# Designing an antibody against a Streptosporangium phage repressor

The target was phage repressor protein C from Streptosporangium, a protein with helix-turn-helix and peptidase S24 domains, though the sequence used may cover only one domain. The site lay across several strands and their neighboring loops, where arginines mingled with aromatic and aliphatic side chains.

Target sequence: MRVRVEGNSMLPALRSGDWLWVRRGAPIRAGDLVVARLPSDPSRLIVKRAVWEADGEWWLESDNQRAPGRRDSWDFGALPPSALVGRVVLRYWPLTFLRAR

Starting antibody Fv: VH: EVQLVESGGGLVQPGGSLRLSCAASGFINSDSLDNWVRQAPGKGLEWVGEIPPESYGGTTHYAESVKGRFTISRDDSKNSLYLQMNSLKTEDTAVYYCAREGVIDLNLHGDENPEFPWGQGTTVTVSS VL: DIVMTQTPLSLSVTPGQPASISCKSSQSSFEDEEDSFLNWVLQKPGQSPQRLIYELSYRDSGVPDRFSGSGSGTDFTLKISRVEAEDVGVYYCMQVLFPFTFGQGTKLEIK

A model of the two together, with the target as the first chain:
């Protein structure tokens, strides 16, 4: 699925206005960029870095801890698989692959 | 639901010019990557080019067969997409479709299943 | 550019029988995880193209569950478990990541 980044919470890796392709249900590894449902409002999608997994849940962090209004696992804890939408596989404009794989 | 309607097709001589329009209507709640696709009589589908939203400022891309002759533009305030076709050849004879891929804005309210509507097509005939 | 090759180009099926359409890409974009760019599009007689399957295997809204998409790497398949009269038309595989590219189309007819 094609998505657009809003906000600066993932600087410097992602800038606001970056376009991404997300592979739904893709296997996740530590270091991956992932799209997840915000726990307080599951209709809102967020992009975070997968840091570690325990008991099937992923700890997600913003790359820019100084971004105003950022929310990550320091605020809402680790997320279950049901909250994870998919893995970011590339960035458009310019076209850039975020993981060689 | 979003509906796309192409217009501006017709008969034109080789070397002539024609401008196609694509108007989007209905509930439009996201930006889009907009495309022109054509289908020659009795043939398959051929991508013509793509244009990102005005707010992105990205580059328009074209198929090699039309590069330098065709120009895609858009006016997001009018929900409209355009194809300027110059130096037309008989090979450009086709039904021209617009197709609009929805883009999900992260950190905003969004649908995880964006639509990908196609218009009904407009016919361009290049013949002497 | 990625070339998409469909087989067969024409298919005549008895109602109620299965059908299978193959699509091959000239190159893998990445490893097998990058096949989520593949769509299937159906153009019914006298109509414009419409998306049938997106992201390899997800059915679009209103698409019956007798349609299924699968594949990996460079090899993709659309299956219809039981063909019905309303399924007639031309089926295109389409990749949507790099400049959109289409297969040649497969015309499905009822025998």

All structures and binding outcomes here were computed, and none was checked by experiment. Numbering runs sequentially along each chain. Binder residues carry a VH or VL label, and unlabeled residues belong to the target.

In the starting model, CDR-H3 ran alongside the target strand containing R2 and R4, while VL loops met W21, R23 and R24. A script made each mutant from the template, meaning the best design so far.

1. The first mutant combined VH P to L at position 53 and L to P at position 108 with VL D to Q at position 35 and S to W at position 36. It was predicted to bind far more weakly than the template. Originally, VH P53 rested on W19, VL D35 formed a salt bridge with R23, and VL S36 hydrogen-bonded to W21. The mutant could not be placed reliably, so lost charge pairing and crowding by tryptophan were only possible explanations.

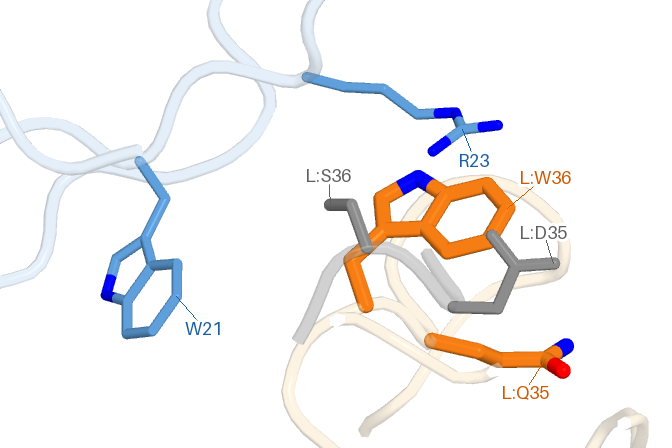
VL S to W at position 36 and D to Q at position 35 near W21 and R23, with old side chains gray, new ones orange and target residues blue. In every panel, a dashed line is a polar contact in that particular model; the description keeps to bonds found in a majority of the models.

2. With VH I to M at position 104 and H to F at position 109, plus VL E to T at position 33 and S to R at position 36, predicted binding fell sharply. No dependable complex emerged. Phenylalanine could not reproduce the hydrogen bond from VH H109 to S43, nor threonine the salt bridge from VL E33 to R87. VL R36 may also have repelled R23.

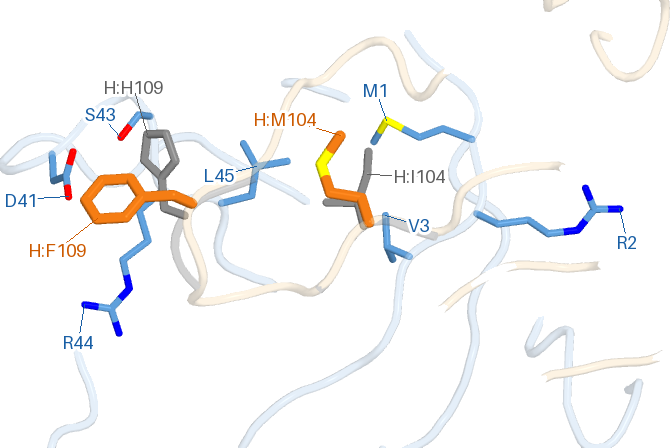
VH I to M at position 104 and H to F at position 109, with M1, V3, S43 and R44.

3. Modelled affinity after VH L to I at position 33, P to V at position 53 and E to D at position 112, with VL S to G at position 36, stood below the template's. VH I33 and VH V53 still covered W19. However, VH D112 lost the glutamate's hold on R37 and L45, and VL G36 lost the hydrogen bond to W21. New contacts with Y92 apparently did not compensate.

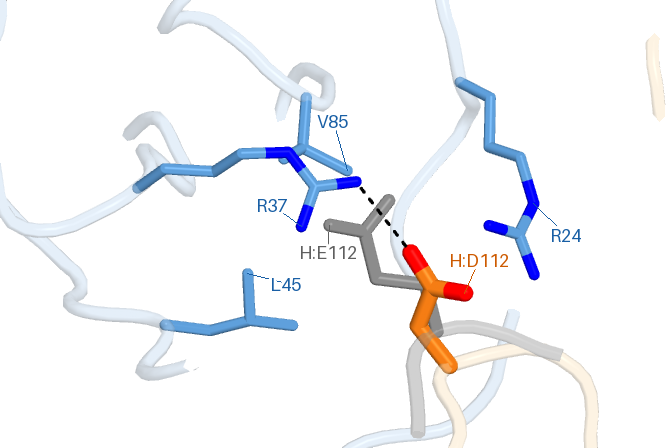
VH E to D at position 112, with R24, R37 and L45.

4. This mutant carried VH L to V at position 106 and E to I at position 112, with VL E to Q at position 31 and E to R at position 34. It was predicted to bind much more weakly, and its placement was uncertain. VH L106 had nestled among V3, V5, V35, L45 and V47, a hydrophobic patch that the shorter valine might fill poorly. The other substitutions all removed negative charge, plausibly unhelpful against so many arginines.

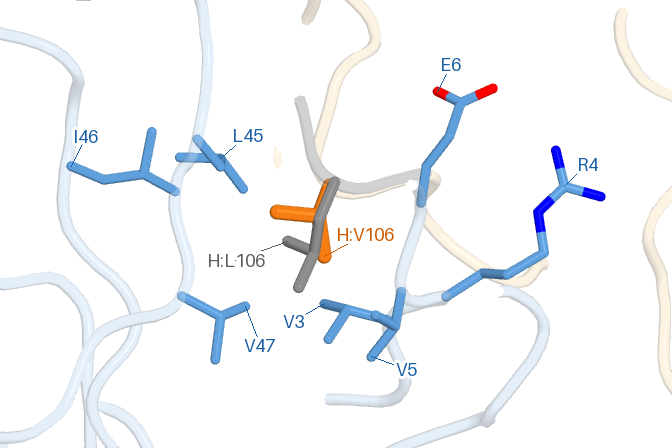
VH L to V at position 106, with V3, V5, L45 and V47.

5. With VH Y to L at position 56 and I to Y at position 104, plus VL E to Q at position 33 and V to I at position 96, computed binding dropped steeply. VH L56 kept W19 but lost the ring's contacts with G17 and W93. VH Y104 retained its backbone pairing and hydrogen-bonded to R24, while the unchanged VH E112 let go of R37 and L45. VL Q33 exchanged the R87 salt bridge for contact with V89 and F97.

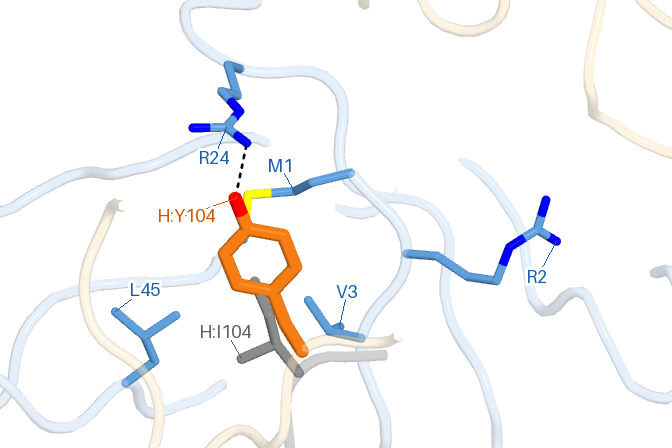
VH I to Y at position 104, with M1, R2, V3 and R24.

6. Predicted affinity after VH E to Y at position 50 and I to V at position 104, with VL E to W at position 31 and V to W at position 96, was lower than the template's. VH V104 kept the isoleucine's contacts, and VL W31 reached L90 and F97. VL W96 leaned on R2 where valine had touched W21. These exchanges did not clearly explain the decline.

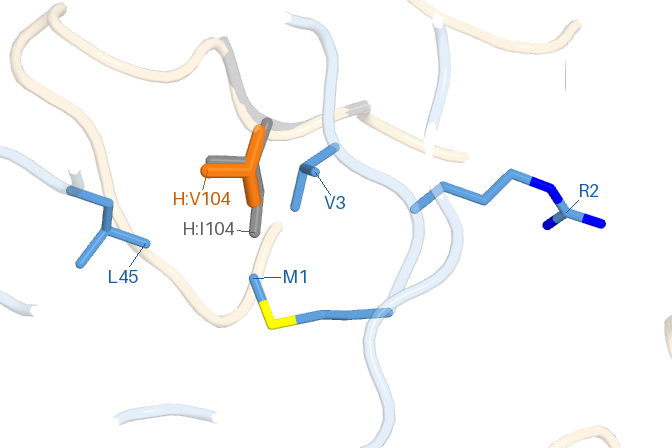
VH I to V at position 104, with M1, R2 and V3.

7. Next came VH I to W at position 104, N to R at position 107 and E to Y at position 112, with VL L to I at position 97. This mutant was predicted to bind more weakly. VH R107 paired with E6 but sat near the positive R4, and the asparagine's hydrogen bonds to E6, R44 and L45 disappeared. VH Y112 gave up the R37 salt bridge, and VH W104 lost M1. Added packing by VL I97 seemingly fell short of offsetting these losses.

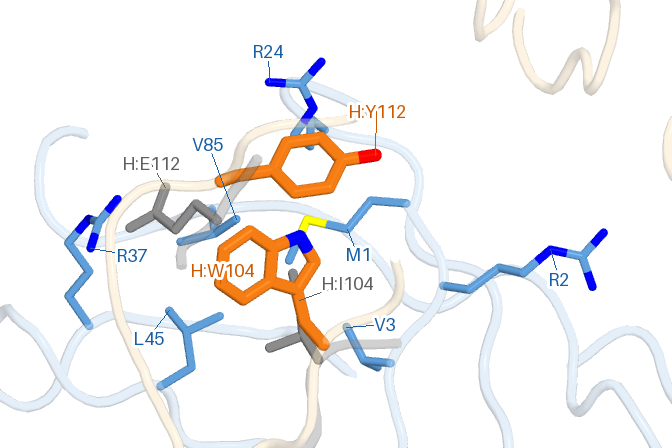
VH I to W at position 104 and E to Y at position 112, with M1, V3, R24 and R37.

8. With VH L to D at position 33, D to Q at position 105, H to E at position 109 and P to D at position 114, modelled binding went down. VH D33 and VH D114 gained salt bridges to R2 and R24, respectively. In exchange, VH D33 left W19, VH Q105 met R4 without a charge, and VH E109 lost the hydrogen bond to S43. Pairing acids with arginines was apparently not enough by itself.

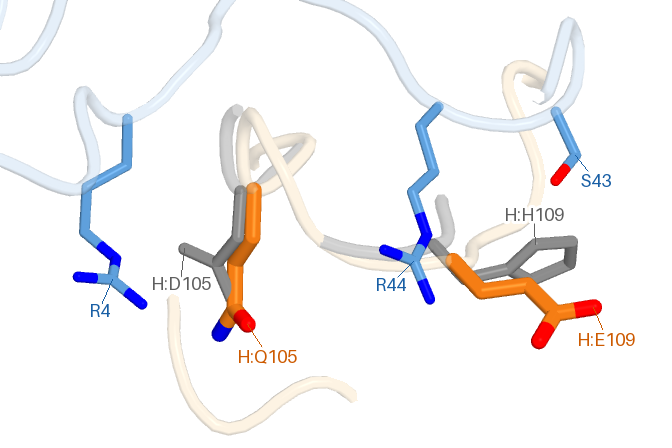
VH H to E at position 109 and D to Q at position 105, with R4, S43 and R44.

9. Expected affinity after VH G to W at position 102 and P to D at position 114, with VL F to Y at position 37 and E to M at position 55, stood far below the template's. The mutant had no trustworthy binding geometry. Methionine could not replace the salt bridge from VL E55 to R24, and tryptophan in place of VH G102, near R2, may have distorted the loop.

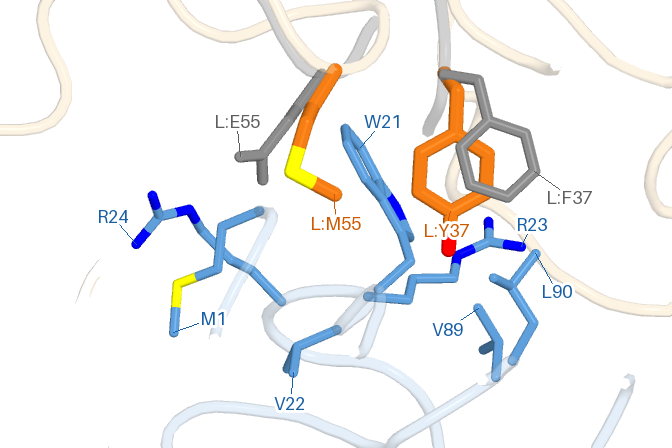
VL E to M at position 55 and F to Y at position 37, laid onto the earlier design's pose, with M1, W21, R24 and L90.

10. This mutant paired VH E to D at position 54 with VH E to D at position 112. It was predicted to bind about as strongly as the template, which was kept. VH position 54 made no lasting contact either way. VH D112 lost L45 but held R24 and R37, suggesting that the shorter acid sufficed when those polar contacts survived.

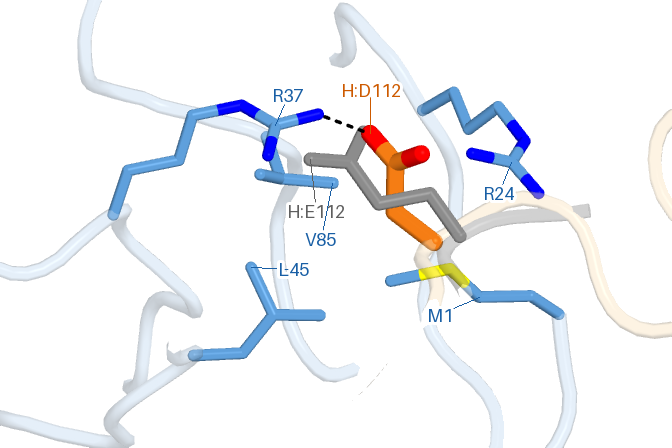
VH E to D at position 112, with R24, R37 and L45.

11. With VH D to V at position 31, L to Y at position 108 and E to D at position 112, plus VL F to V at position 37, predicted binding was roughly flat. VH V31 traded the R4 salt bridge for packing against R4 and W19, VH Y108 touched E6, and VH D112 bridged to R24 and R37. The smaller VL V37 lost L90. Gains and losses may have cancelled, and the starting design remained the template.

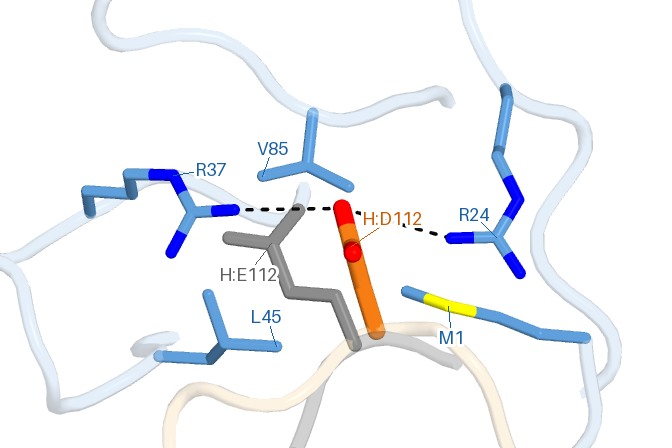
VH E to D at position 112, with M1, R24 and R37.

12. Computed affinity after VL E to V at position 33 and F to M at position 98 stood above the template's. VL V33 gave up the R87 salt bridge and settled against R23 and V89, while VL M98 grazed L95 where phenylalanine had made no stable contact. A compact nonpolar residue may have suited the surface around V89, though neither substitution was tested alone. This mutant became the template.

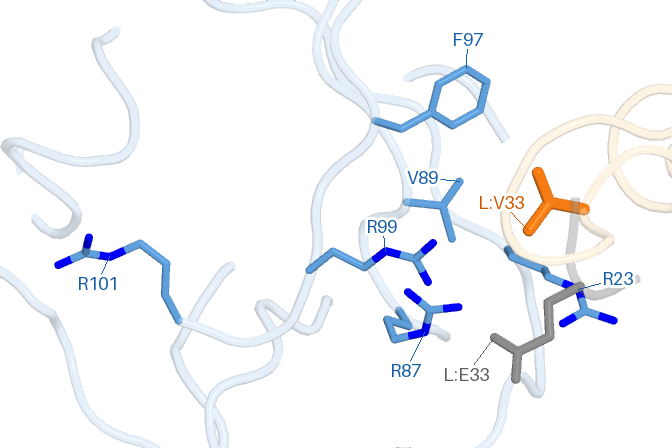
VL E to V at position 33, with R23, R87, V89 and F97.

13. The next mutant carried VH N to K at position 107 and VL Y to W at position 54. It was predicted to bind far more weakly and yielded no reliable complex. VH N107 had hydrogen-bonded to E6, R44 and L45, whereas the framework residue VL Y54 only brushed R24. As with arginine in mutant 7, a long positive side chain may have upset that network, although the framework substitution could also have mattered.

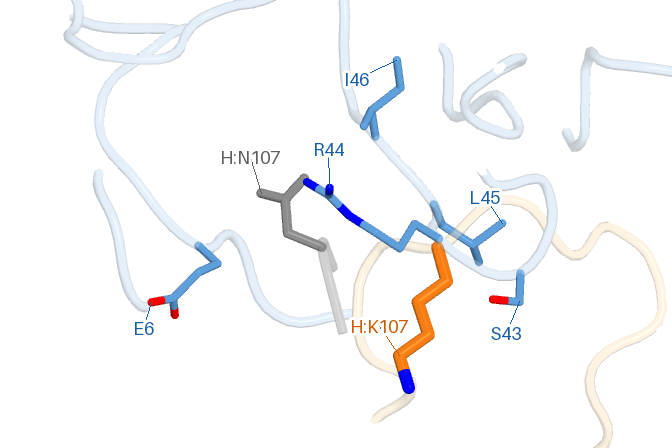
VH N to K at position 107, laid onto the earlier design's pose, with E6, R44 and L45.

14. With VH I to Y at position 104 and E to D at position 112, predicted binding fell far below the template's. VH Y104 again kept its backbone pairing and reached R24, while VH D112 lost the glutamate's contacts with R24, R37 and L45. Aspartate had been tolerated in mutants 10 and 11, so suspicion fell on the tyrosine or the combination. Here and in mutant 5, the ring may have displaced the nearby acid.

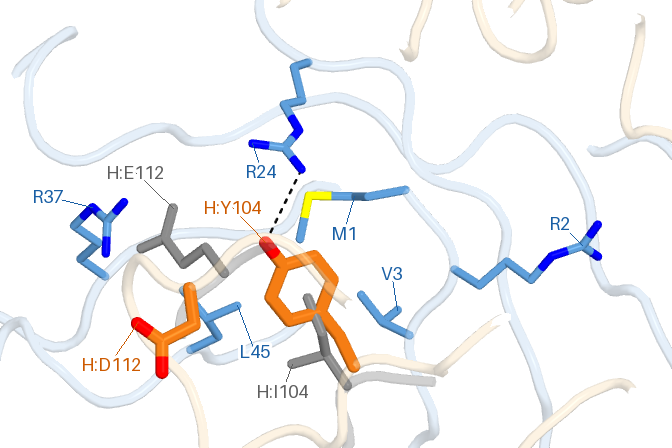
VH I to Y at position 104 and E to D at position 112, with M1, V3, R24 and R37.

15. Modelled affinity after VH E to D at position 54, L to K at position 108, H to K at position 109 and P to D at position 114 exceeded the template's. Where leucine had hardly engaged the target, VH K108 formed a salt bridge with E6, despite lying near R4. VH K109 stayed against R44 but lost the histidine's hydrogen bonds to D41 and S43, and the new aspartates made little or no contact. The E6 pairing was a plausible but unisolated contributor. All four substitutions were carried forward.

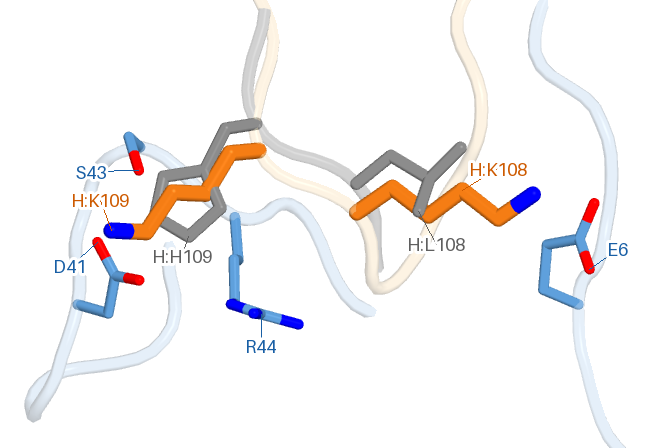
VH L to K at position 108 and H to K at position 109, with E6, D41, S43 and R44.

16. This mutant combined VH P to Y at position 52, K to Q at position 108 and E to L at position 112 with VL V to M at position 33. It was predicted to bind much more weakly. VH Q108 offered E6 only a hydrogen bond, and VH L112 kept L45 but lost R24 and R37, so weaker charge pairing probably contributed. VH Y52 also swapped W93 for W19, and VL M33 lost F97.

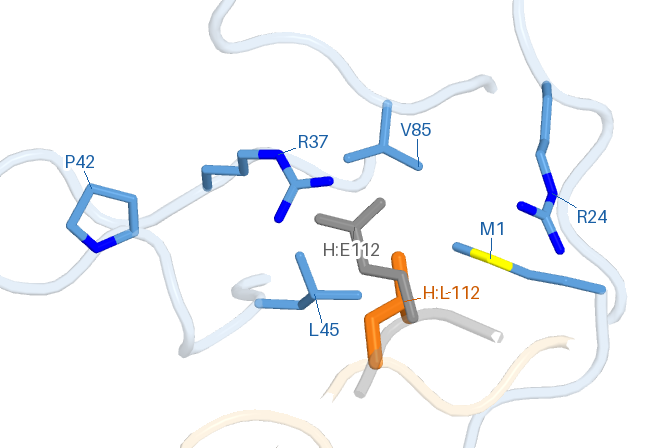
VH E to L at position 112, with R24, R37 and L45.

17. With VH D to E at position 31 and VL E to W at position 55, computed binding dropped sharply. VH E31 preserved the salt bridge to R4. VL W55 lay against W21, V22, R23 and V89, abandoning the glutamate's bonds to R24 and the M1 backbone, and VL S36 lost its hydrogen bond to W21. The tryptophan looked the likelier cause, adding bulk where polar contacts had been.

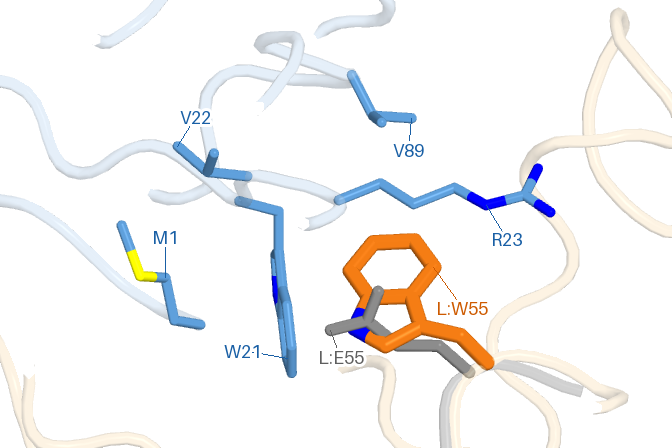
VL E to W at position 55, with the old binder laid onto the new pose, near M1, W21, R23 and V89.

18. Predicted affinity after VH E to D at position 112, with VL S to K at position 36, F to L at position 37 and Y to R at position 58, stood far below the template's. VL K36 sat beside R23 and VL R58 beside R24, replacing neutral contacts with likely repulsion. VL L37 also lost L90, and VH D112 held only R37.

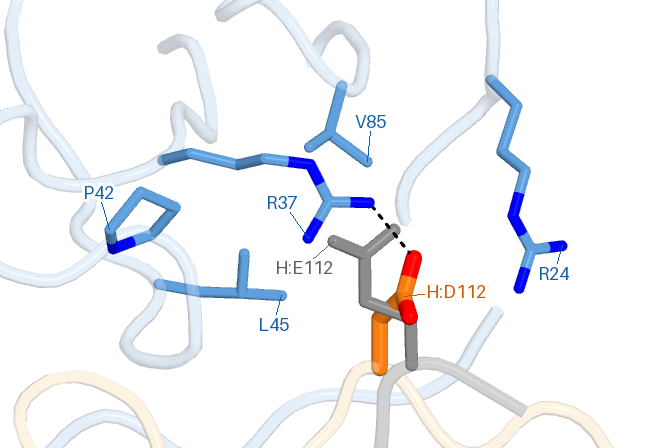
VH E to D at position 112, with R24, R37, P42 and L45.

The best design overall was mutant 15. It carried VH D54, VH K108, VH K109 and VH D114, along with VL V33 and VL M98 from mutant 12. Its predicted binding was far better than the starting design's, with moderate confidence in the modelled interface.

Final sequence: VH: EVQLVESGGGLVQPGGSLRLSCAASGFINSDSLDNWVRQAPGKGLEWVGEIPPDSYGGTTHYAESVKGRFTISRDDSKNSLYLQMNSLKTEDTAVYYCAREGVIDLNKKGDENDEFPWGQGTTVTVSS VL: DIVMTQTPLSLSVTPGQPASISCKSSQSSFEDVEDSFLNWVLQKPGQSPQRLIYELSYRDSGVPDRFSGSGSGTDFTLKISRVEAEDVGVYYCMQVLMPFTFGQGTKLEIK

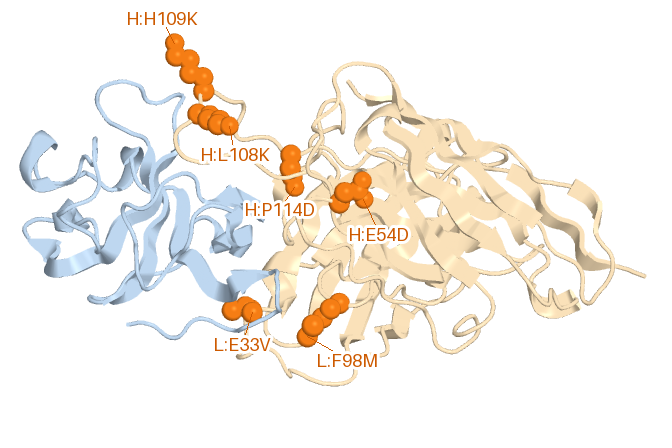
The whole final complex, with the target pale blue, the binder pale orange and side chains that differ from the start as orange spheres.

Because substitutions always came in groups, preferences at single positions remained inferences. The predictions favored a CDR-H3 paired backbone to backbone with R2 and R4, with aliphatic side chains at VH V103, VH I104 and VH L106, and a small polar VH N107 linking E6 to R44 and L45. Around this core they favored acids facing arginines: VH E101 at R2, VH D105 at R4, VH E112 at R37, VL D35 at R23 and VL E55 at R24. Aspartate was tolerated at VH position 112 only in mutants where it still held R24 and R37.

The favored designs also kept the aromatic VH Y56 on W19, and the small VL S36 and hydrophobic VL F37 on W21. Predicted gains accompanied a compact nonpolar residue at VL position 33 and a lysine at VH position 108, within reach of E6. The predictions argued against aromatic rings at VH position 104, long positive side chains at VH position 107, removing the acid at VH position 112 or VL position 55, and placing positive charge beside R23 or R24.